Researcher: The target is a bacterial DUF433 domain-containing protein, or possibly one domain of it, and the binder is an 80-residue minibinder.

Target sequence: MQFARITTNPQKMGGVPCIRSLRIPVTTVFGMFADGMRDQEILQALPDLEAEDIQEVLQYVATTLRVNSEAQGLKEVVQQTVKETMNNVLKKEKITFLNL

Starting binder: SKREKRQMNKIYDALDELVDDIVEILNEVGDDEDKQIAKALREFFDEVEKEGKKKDDKKTRKLFRKFVRILMALLNVLFQ

Co-folded model of the target and the binder:
């Protein structure tokens, strides 16, 4: 019980985890990271959020992954996704790591 | 600002823990290919963190985005 800022309600938004009493799903915040937004930009775009909300979202994702780590198919998704992303990095971005 | 830098460090700390969990999954149930992937993922995140803490520019944001897309693919499996 370490996610005081994450709520689930089966009668609300299909039961998806949301941030506090806001209508902002956890996956919305994580998707903003995946679009390249940093935490400061997310807070500007969604001013009802707090910095601690964003931190707790990431911890919640980590715990959810750990709890579901033995789910069938998860290993294959991780393998395929990491392999594809790393291949792209090795092809196009390998030298630019050194220039960052 | 000090507060922005502390927030950034906490974000990277949370991502580091998530990478540890993924690496642990791959190492516990995986074959040699899975363990190579786990090592590559750990090295990728370590580079993303190191470069992102040094400089916040177009190149480091691109690295961060690519890394987070791996995590987003995992989230889509978990929440579908």
């Amino acid at each position: 019980m370490q996610f005081a800022r994450i709520t689930t309600n089966p009668q609300k938004m299909g039961g998806v985890p949301c941030i506090r009493s806001l209508r902002i799903p956890v996956t919305t915040v994580f998707g903003m990271f995946a679009d390249g937004m940093r935490d400061q930009e997310i807070l500007q775009a969604l001013p009802d959020l707090e910095a601690e909300d964003i931190q707790e979202v990431l911890q919640y994702v980590a715990t959810t992954l750990r709890v579901n780590s033995e789910a069938q198919g998860l290993k294959e998704v991780v393998q395929q996704t990491v392999k594809e992303t790393m291949n792209n990095v090795l092809k196009k971005e390998k030298i630019t790591f050194l220039n960052l | 600002s000090k507060r922005e830098k502390r927030q950034m460090n906490k974000i990277y700390d949370a991502l580091d823990e998530l990478v540890d969990d993924i690496v642990e999954i791959l190492n516990e149930v995986g074959d040699d290919e899975d363990k190579q992937i786990a090592k590559a993922l750990r090295e990728f995140f370590d580079e993303v963190e190191k470069e992102g803490k040094k400089k916040d520019d177009k190149k480091t944001r691109k690295l961060f985005r690519k890394f987070v897309r791996i995590l987003m693919a995992l989230l889509n499996v978990l929440f579908q």

What is the site like?

Modeller: It is mostly helical, with nonpolar side chains such as Phe30, Leu65 and Met86 among charged ones such as Arg38, Arg66 and Lys83. Every structure and binding outcome here is computed, not measured. The starting binder has no reliable predicted pose. Each trial is compared with the baseline, the best design up to that point.

Researcher: Is p.Asp21Thr with p.Arg65Lys likely to hurt the interaction?

Modeller: No, it should help greatly, and both substitutions enter the baseline. A credible pose appears, with binder Thr21 in helix 1 against target Leu65 and Arg66, and binder Lys65 in helix 3 against target Asp35 and Gly36. Threonine may suit a leucine neighbour better than charged aspartate does, but neither substitution is tested alone.

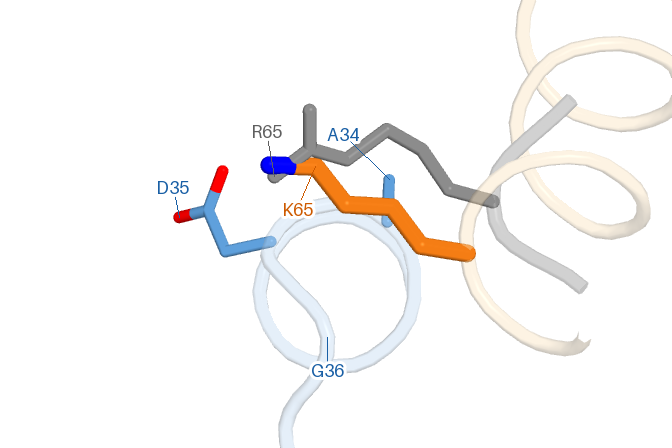
Binder p.Arg65Lys beside target Ala34, Asp35 and Gly36, with the old side chain gray, the new one orange and target residues blue. The close-ups each come from a single predicted structure, whose polar contacts are dashed; the text goes by what most predictions agree on, which may be fewer bonds.

Researcher: Does p.Ile37Leu with p.Arg61Leu weaken predicted binding?

Modeller: Yes, sharply, so the baseline stands. In helix 2, binder Leu37 keeps isoleucine's contact with target Lys83 and adds Val82 and Met86. In helix 3, Leu61 escapes arginine's like-charge pairing with target Arg38 but gives up its salt bridge to Glu41, which may be the greater cost.

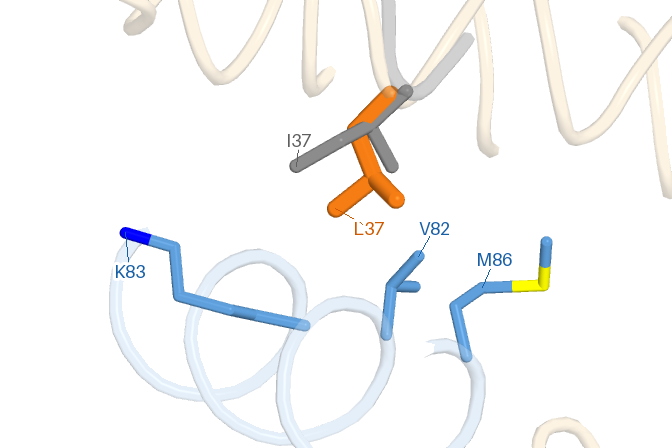
Binder p.Ile37Leu near target Val82, Lys83 and Met86.

Researcher: Explain whether the p.Thr21Arg, p.Leu75Phe variant gains or loses predicted affinity.

Modeller: It loses a great deal and is dropped. Binder Arg21 trades target Leu65 for Ala62 and puts a positive charge beside Arg66, whose salt bridge to binder Glu24 disappears. Repulsion is plausible, but binder Phe75 in helix 3 also brings extra bulk, reaching target Val26 and Thr27 beyond leucine's Phe30 and Val61.

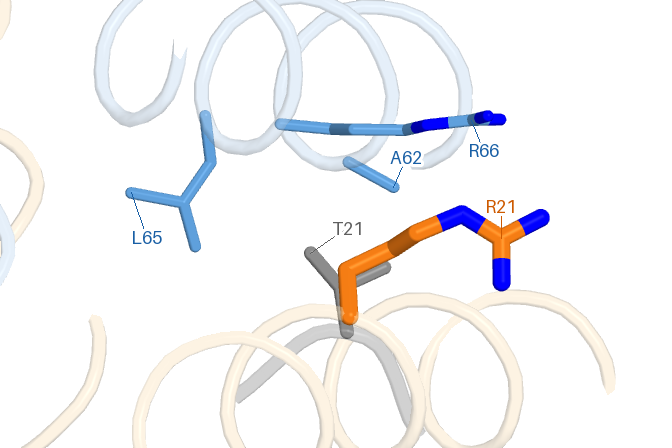
Binder p.Thr21Arg near target Ala62, Leu65 and Arg66.

Researcher: Would p.Glu4Ala with p.Ile11Gln tighten or loosen the modelled grip?

Modeller: Loosen it considerably, so neither is kept. In helix 1, shortening binder Glu4 removes its contact with target Gln40. Binder Ile11 lies against target Asp39, Ile54, Gln55 and Leu58, whereas glutamine shifts to Phe33 and Arg38 and hydrogen-bonds to the Met37 backbone. That bond may be poor compensation for lost nonpolar packing.

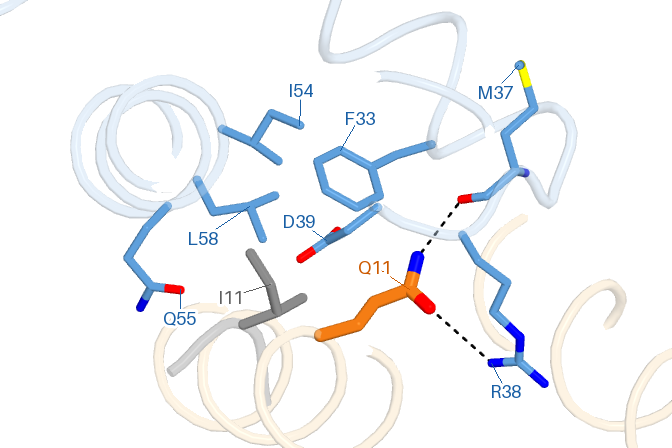
Binder p.Ile11Gln among target Phe33, Met37, Arg38, Ile54 and Leu58.

Researcher: Is p.Leu18Ile with p.Asn76Asp likely to harm the interaction?

Modeller: No, it should help, and both are carried forward. Binder residue 18 in helix 1 meets target Val61 and Ala62 either way, and residue 76 in helix 3 has no lasting contact in either form. Binder Phe79 moves from target Thr64 to Pro17 and Thr27, but the contacts don't clearly explain the gain.

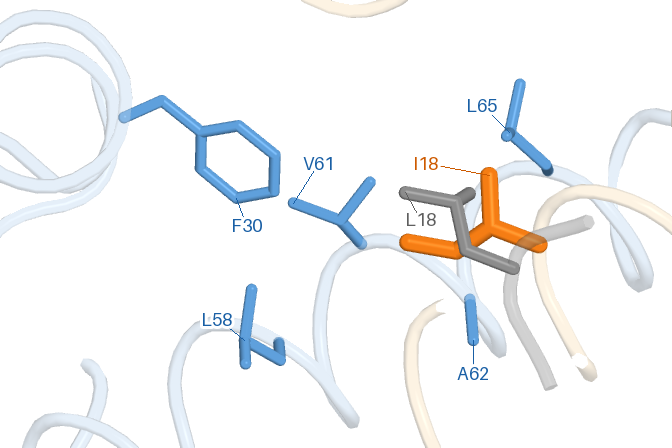
Binder p.Leu18Ile near target Val61, Ala62 and Leu65.

Researcher: Does p.Met8Gln with p.Leu71Ile weaken binding in the model?

Modeller: No, predicted binding looks unaffected, and the baseline stays. Binder residue 8 in helix 1 only grazes target Arg38 in either form. In helix 3, binder Ile71 preserves leucine's nonpolar contact with target Phe30.

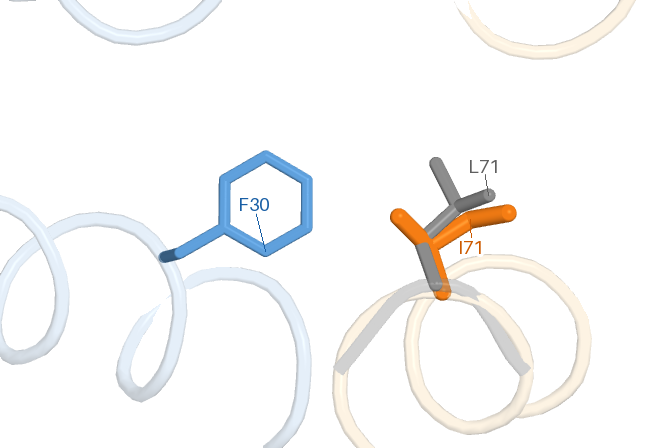
Binder p.Leu71Ile beside target Phe30.

Researcher: Does the p.Thr21Ser, p.Glu33Pro variant gain or lose predicted affinity?

Modeller: It loses heavily, no longer has a reliable pose, and is discarded. Serine lacks the methyl group of binder Thr21, which rests against target Leu65 and Arg66. Proline removes binder Glu33's salt bridge to target Lys83 and constrains the backbone of helix 2. Either could be responsible.

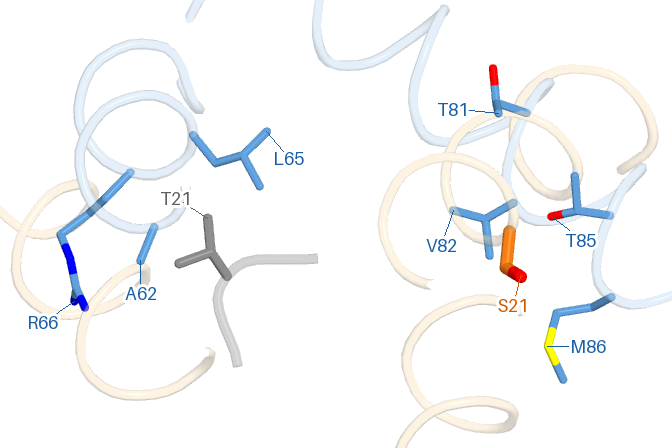
Binder p.Thr21Ser, with the variant laid onto the earlier design's pose, near target Ala62, Leu65 and Arg66.

Researcher: Would p.Ala73Pro tighten or loosen the predicted hold?

Modeller: Tighten it greatly, giving a new baseline. In helix 3, binder Ala73 merely brushes target Thr81 and Thr85, while proline's ring settles against both. Binder Ile18 gains target Leu65, Ile25 gains Leu74, and Glu33 hydrogen-bonds to Asn87, although other contacts lapse, including binder Phe44's with target Val89. Proline usually disrupts helices, but here it may fill a gap or bend the helix into a better fit.

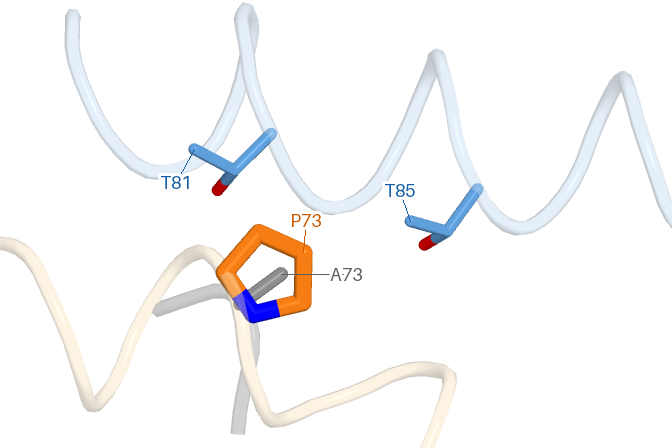
Binder p.Ala73Pro beside target Thr81 and Thr85.

Researcher: Is p.Lys53Arg with p.Lys65Phe likely to hurt the interaction?

Modeller: Yes, it likely hurts badly, and neither is retained. Binder residue 53 in helix 2 has no stable target contact either way. Binder Phe65 leaves target Asp35 for Met37 and Arg38, keeping Gly36, and binder Ile70 loses its backbone hydrogen bond to target Thr85. A flexible positive side chain may suit the acidic Asp35 better than a ring does.

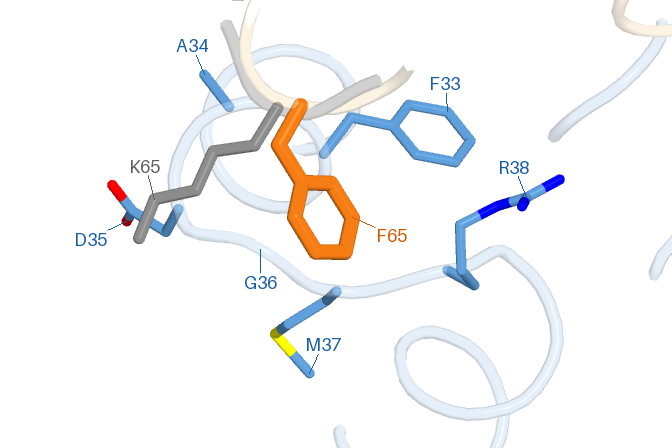
Binder p.Lys65Phe near target Asp35, Gly36, Met37 and Arg38.

Researcher: Does p.Tyr12Gln with p.Val29Tyr weaken predicted binding?

Modeller: Yes, severely, so the baseline holds. In helix 1, binder Gln12 loses tyrosine's faint touch on target Arg38. Binder Tyr29 keeps target Lys75 but replaces valine's packing against Gln79 with a backbone hydrogen bond. Binder Ile25 also loses target Leu74, so the larger ring may disturb the local fit.

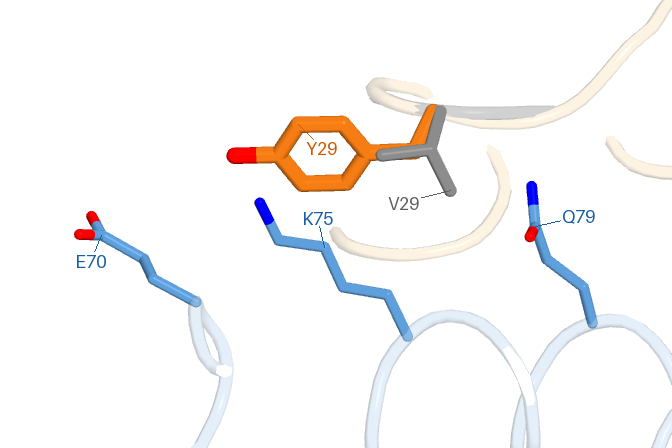
Binder p.Val29Tyr near target Glu70, Lys75 and Gln79.

Researcher: Explain whether the p.Lys65Arg, p.Phe79Tyr variant gains or loses modelled affinity.

Modeller: Neither; predicted affinity is conserved, as is the baseline. Binder Arg65 retains target Asp35 and Gly36 and adds Ala34. In helix 3, binder Tyr79 keeps phenylalanine's contacts with target Pro17, Tyr60 and Val61, while hydrogen-bonding to Thr64 and the backbone of Val61 and Leu65. Those bonds may only repay the cost of taking a hydroxyl out of water. Arginine's harmless return hints that Thr21 mattered more in the first trial.

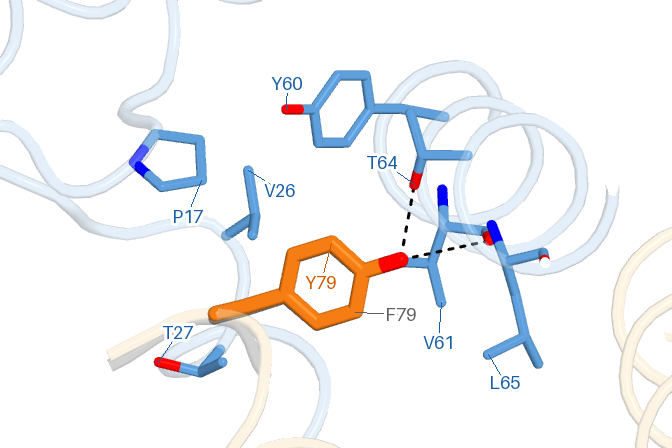
Binder p.Phe79Tyr among target Pro17, Tyr60, Val61, Thr64 and Leu65.

Researcher: Would p.Asp56Thr tighten or loosen the grip?

Modeller: Neither, by the prediction, so aspartate stays. This binder loop residue goes from a salt bridge with target Arg38 to a glancing contact. The bridge seems dispensable, perhaps because water competes for both charges.

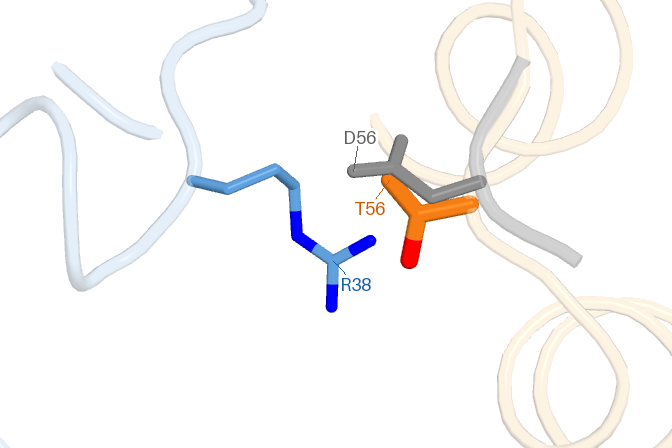
Binder p.Asp56Thr beside target Arg38.

Researcher: Is p.Gln7Asn with p.Arg69Lys likely to damage the interaction?

Modeller: No, it probably stays the same, and the baseline is unchanged. In helix 1, binder residue 7 switches its hydrogen bond from target Gln40 to Gln55. In helix 3, binder Lys69 still lies against target Ala34 but lacks arginine's hydrogen bond to that backbone. These particular bonds appear nonessential.

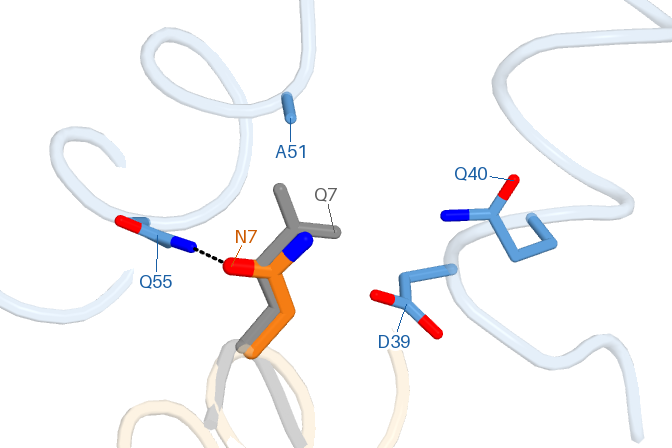
Binder p.Gln7Asn near target Gln40 and Gln55.

Researcher: Does p.Glu28Lys with p.Val77Thr weaken computed binding?

Modeller: No, it looks unaffected, and neither is adopted. In helix 1, binder Lys28 turns a like-charge pairing with target Glu70 into a salt bridge. In helix 3, binder Thr77, shaped like valine but more polar, keeps its contact with the target's own Val77. Both effects may be small, or they may cancel.

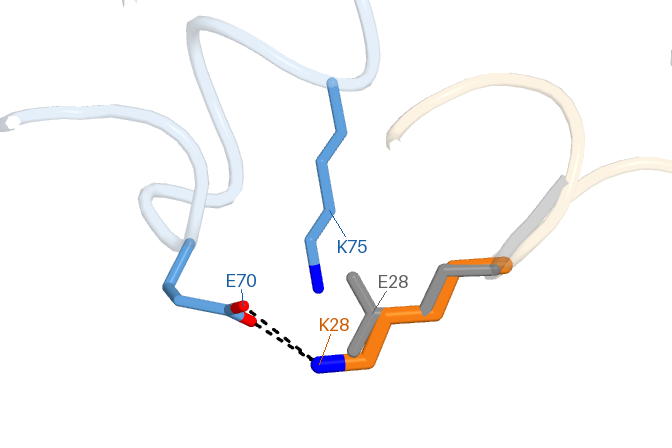
Binder p.Glu28Lys near target Glu70 and Lys75.

Researcher: Does the p.Leu41Val, p.Leu75Phe variant gain or lose predicted affinity?

Modeller: It loses affinity and is set aside. The smaller binder Val41 in helix 2 still meets target Met86. Binder Phe75 adds target Val61 to Phe30, while binder Ile18 loses target Leu65. Both Phe75 variants fare worse, which suggests crowding, though each has a second substitution.

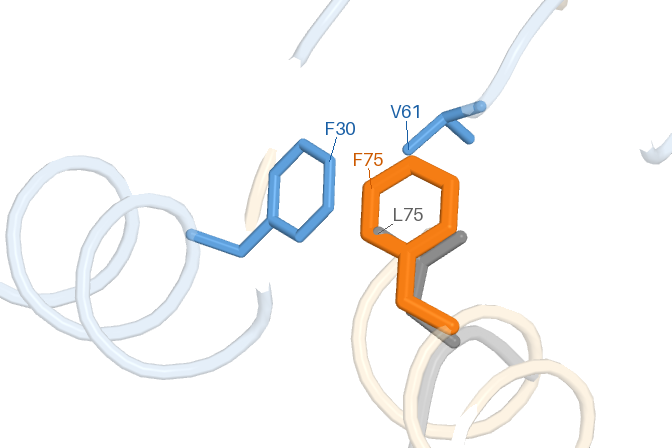
Binder p.Leu75Phe beside target Phe30 and Val61.

Researcher: Would p.Ala40Leu with p.Val77Ile tighten or loosen the modelled grip?

Modeller: Neither, most likely, so the baseline remains. Binder residue 40 in helix 2 still meets target Leu90, and binder residue 77 still meets target Val77. There seems to be room for larger nonpolar side chains, but they find no new partners.

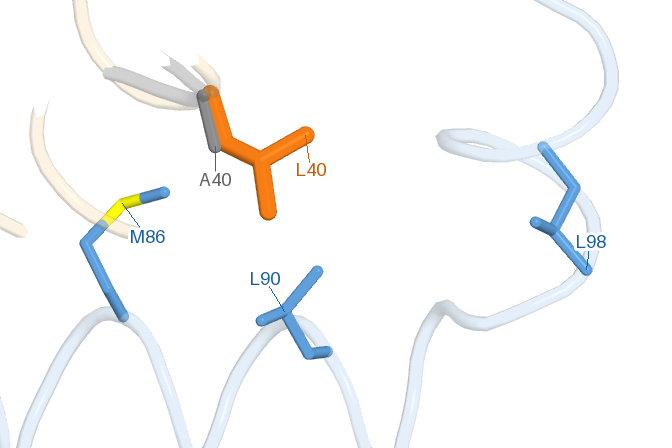
Binder p.Ala40Leu near target Met86, Leu90 and Leu98.

Researcher: Is p.Pro73His with p.Gln80Val likely to hurt the interaction?

Modeller: Yes, it likely does great harm, and both are rejected. Binder His73 keeps target Thr85 but loses Thr81, and the contacts binder Ile18 and Ile25 gained with proline vanish. At the binder's tail, Val80 loses only a marginal contact with target Val16, so removing proline is the likelier cause.

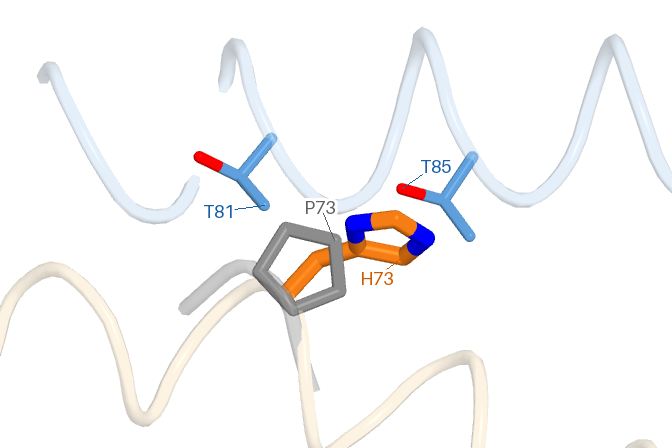
Binder p.Pro73His beside target Thr81 and Thr85.

Researcher: Does p.Phe44Trp weaken predicted binding?

Modeller: Yes, it does, so phenylalanine stays. Binder Phe44 in helix 2 has no persistent target contact, whereas tryptophan reaches target Val89 and Glu93. However, binder Ile25 loses target Leu74, and binder Glu33 loses its hydrogen bond to target Asn87. The larger ring may nudge the helices out of position.

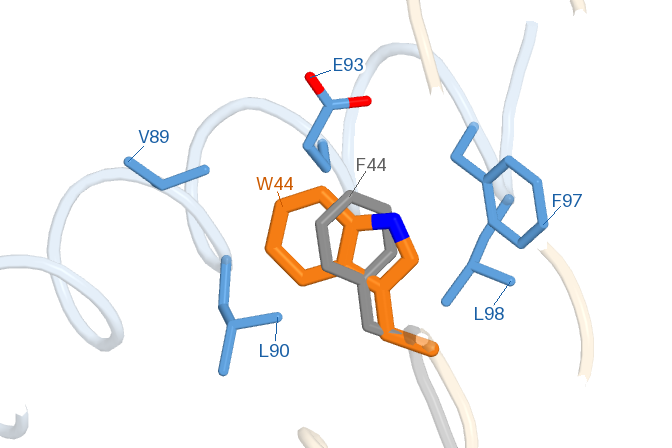
Binder p.Phe44Trp near target Val89, Leu90 and Glu93.

Researcher: Which design is best overall?

Modeller: The one carrying p.Leu18Ile, p.Asp21Thr, p.Arg65Lys, p.Ala73Pro and p.Asn76Asp. It is predicted to bind far better than the start, with a confidently modelled interface.

Final binder: SKREKRQMNKIYDALDEIVDTIVEILNEVGDDEDKQIAKALREFFDEVEKEGKKKDDKKTRKLFKKFVRILMPLLDVLFQ

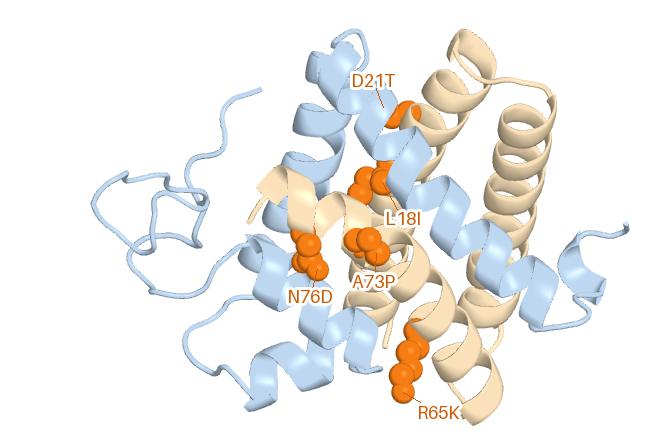
The whole final complex, with the target pale blue, the binder pale orange and side chains that differ from the start as orange spheres.

Researcher: What does this target want from a binder?

Modeller: The predictions favor a closely fitted, largely nonpolar face. On binder helix 1, Ile11 meets target Leu58, Ile18 and Thr21 meet Leu65, and Ile25 and Val29 meet Lys75, all with compact branched side chains. On helix 2, binder Ile37 and Leu41 cover target Met86, while acidic Glu33 and Asp34 pair with target Lys83.

On helix 3, the clearest preference is proline at binder position 73, against target Thr81 and Thr85. The predictions also favor leucine at 75 against target Phe30, an aromatic ring at 79 near target Tyr60, lysine or arginine at 65 beside target Asp35, and arginine at 61 near target Glu41.

They argue against tryptophan at binder position 44. Less certainly, because these substitutions come in pairs, they disfavor glutamine at 11, arginine or serine at 21, proline at 33, histidine at 73, and aromatic rings at 29, 65 or 75. Extra hydrogen bonds or salt bridges alone are no assurance of better predicted binding.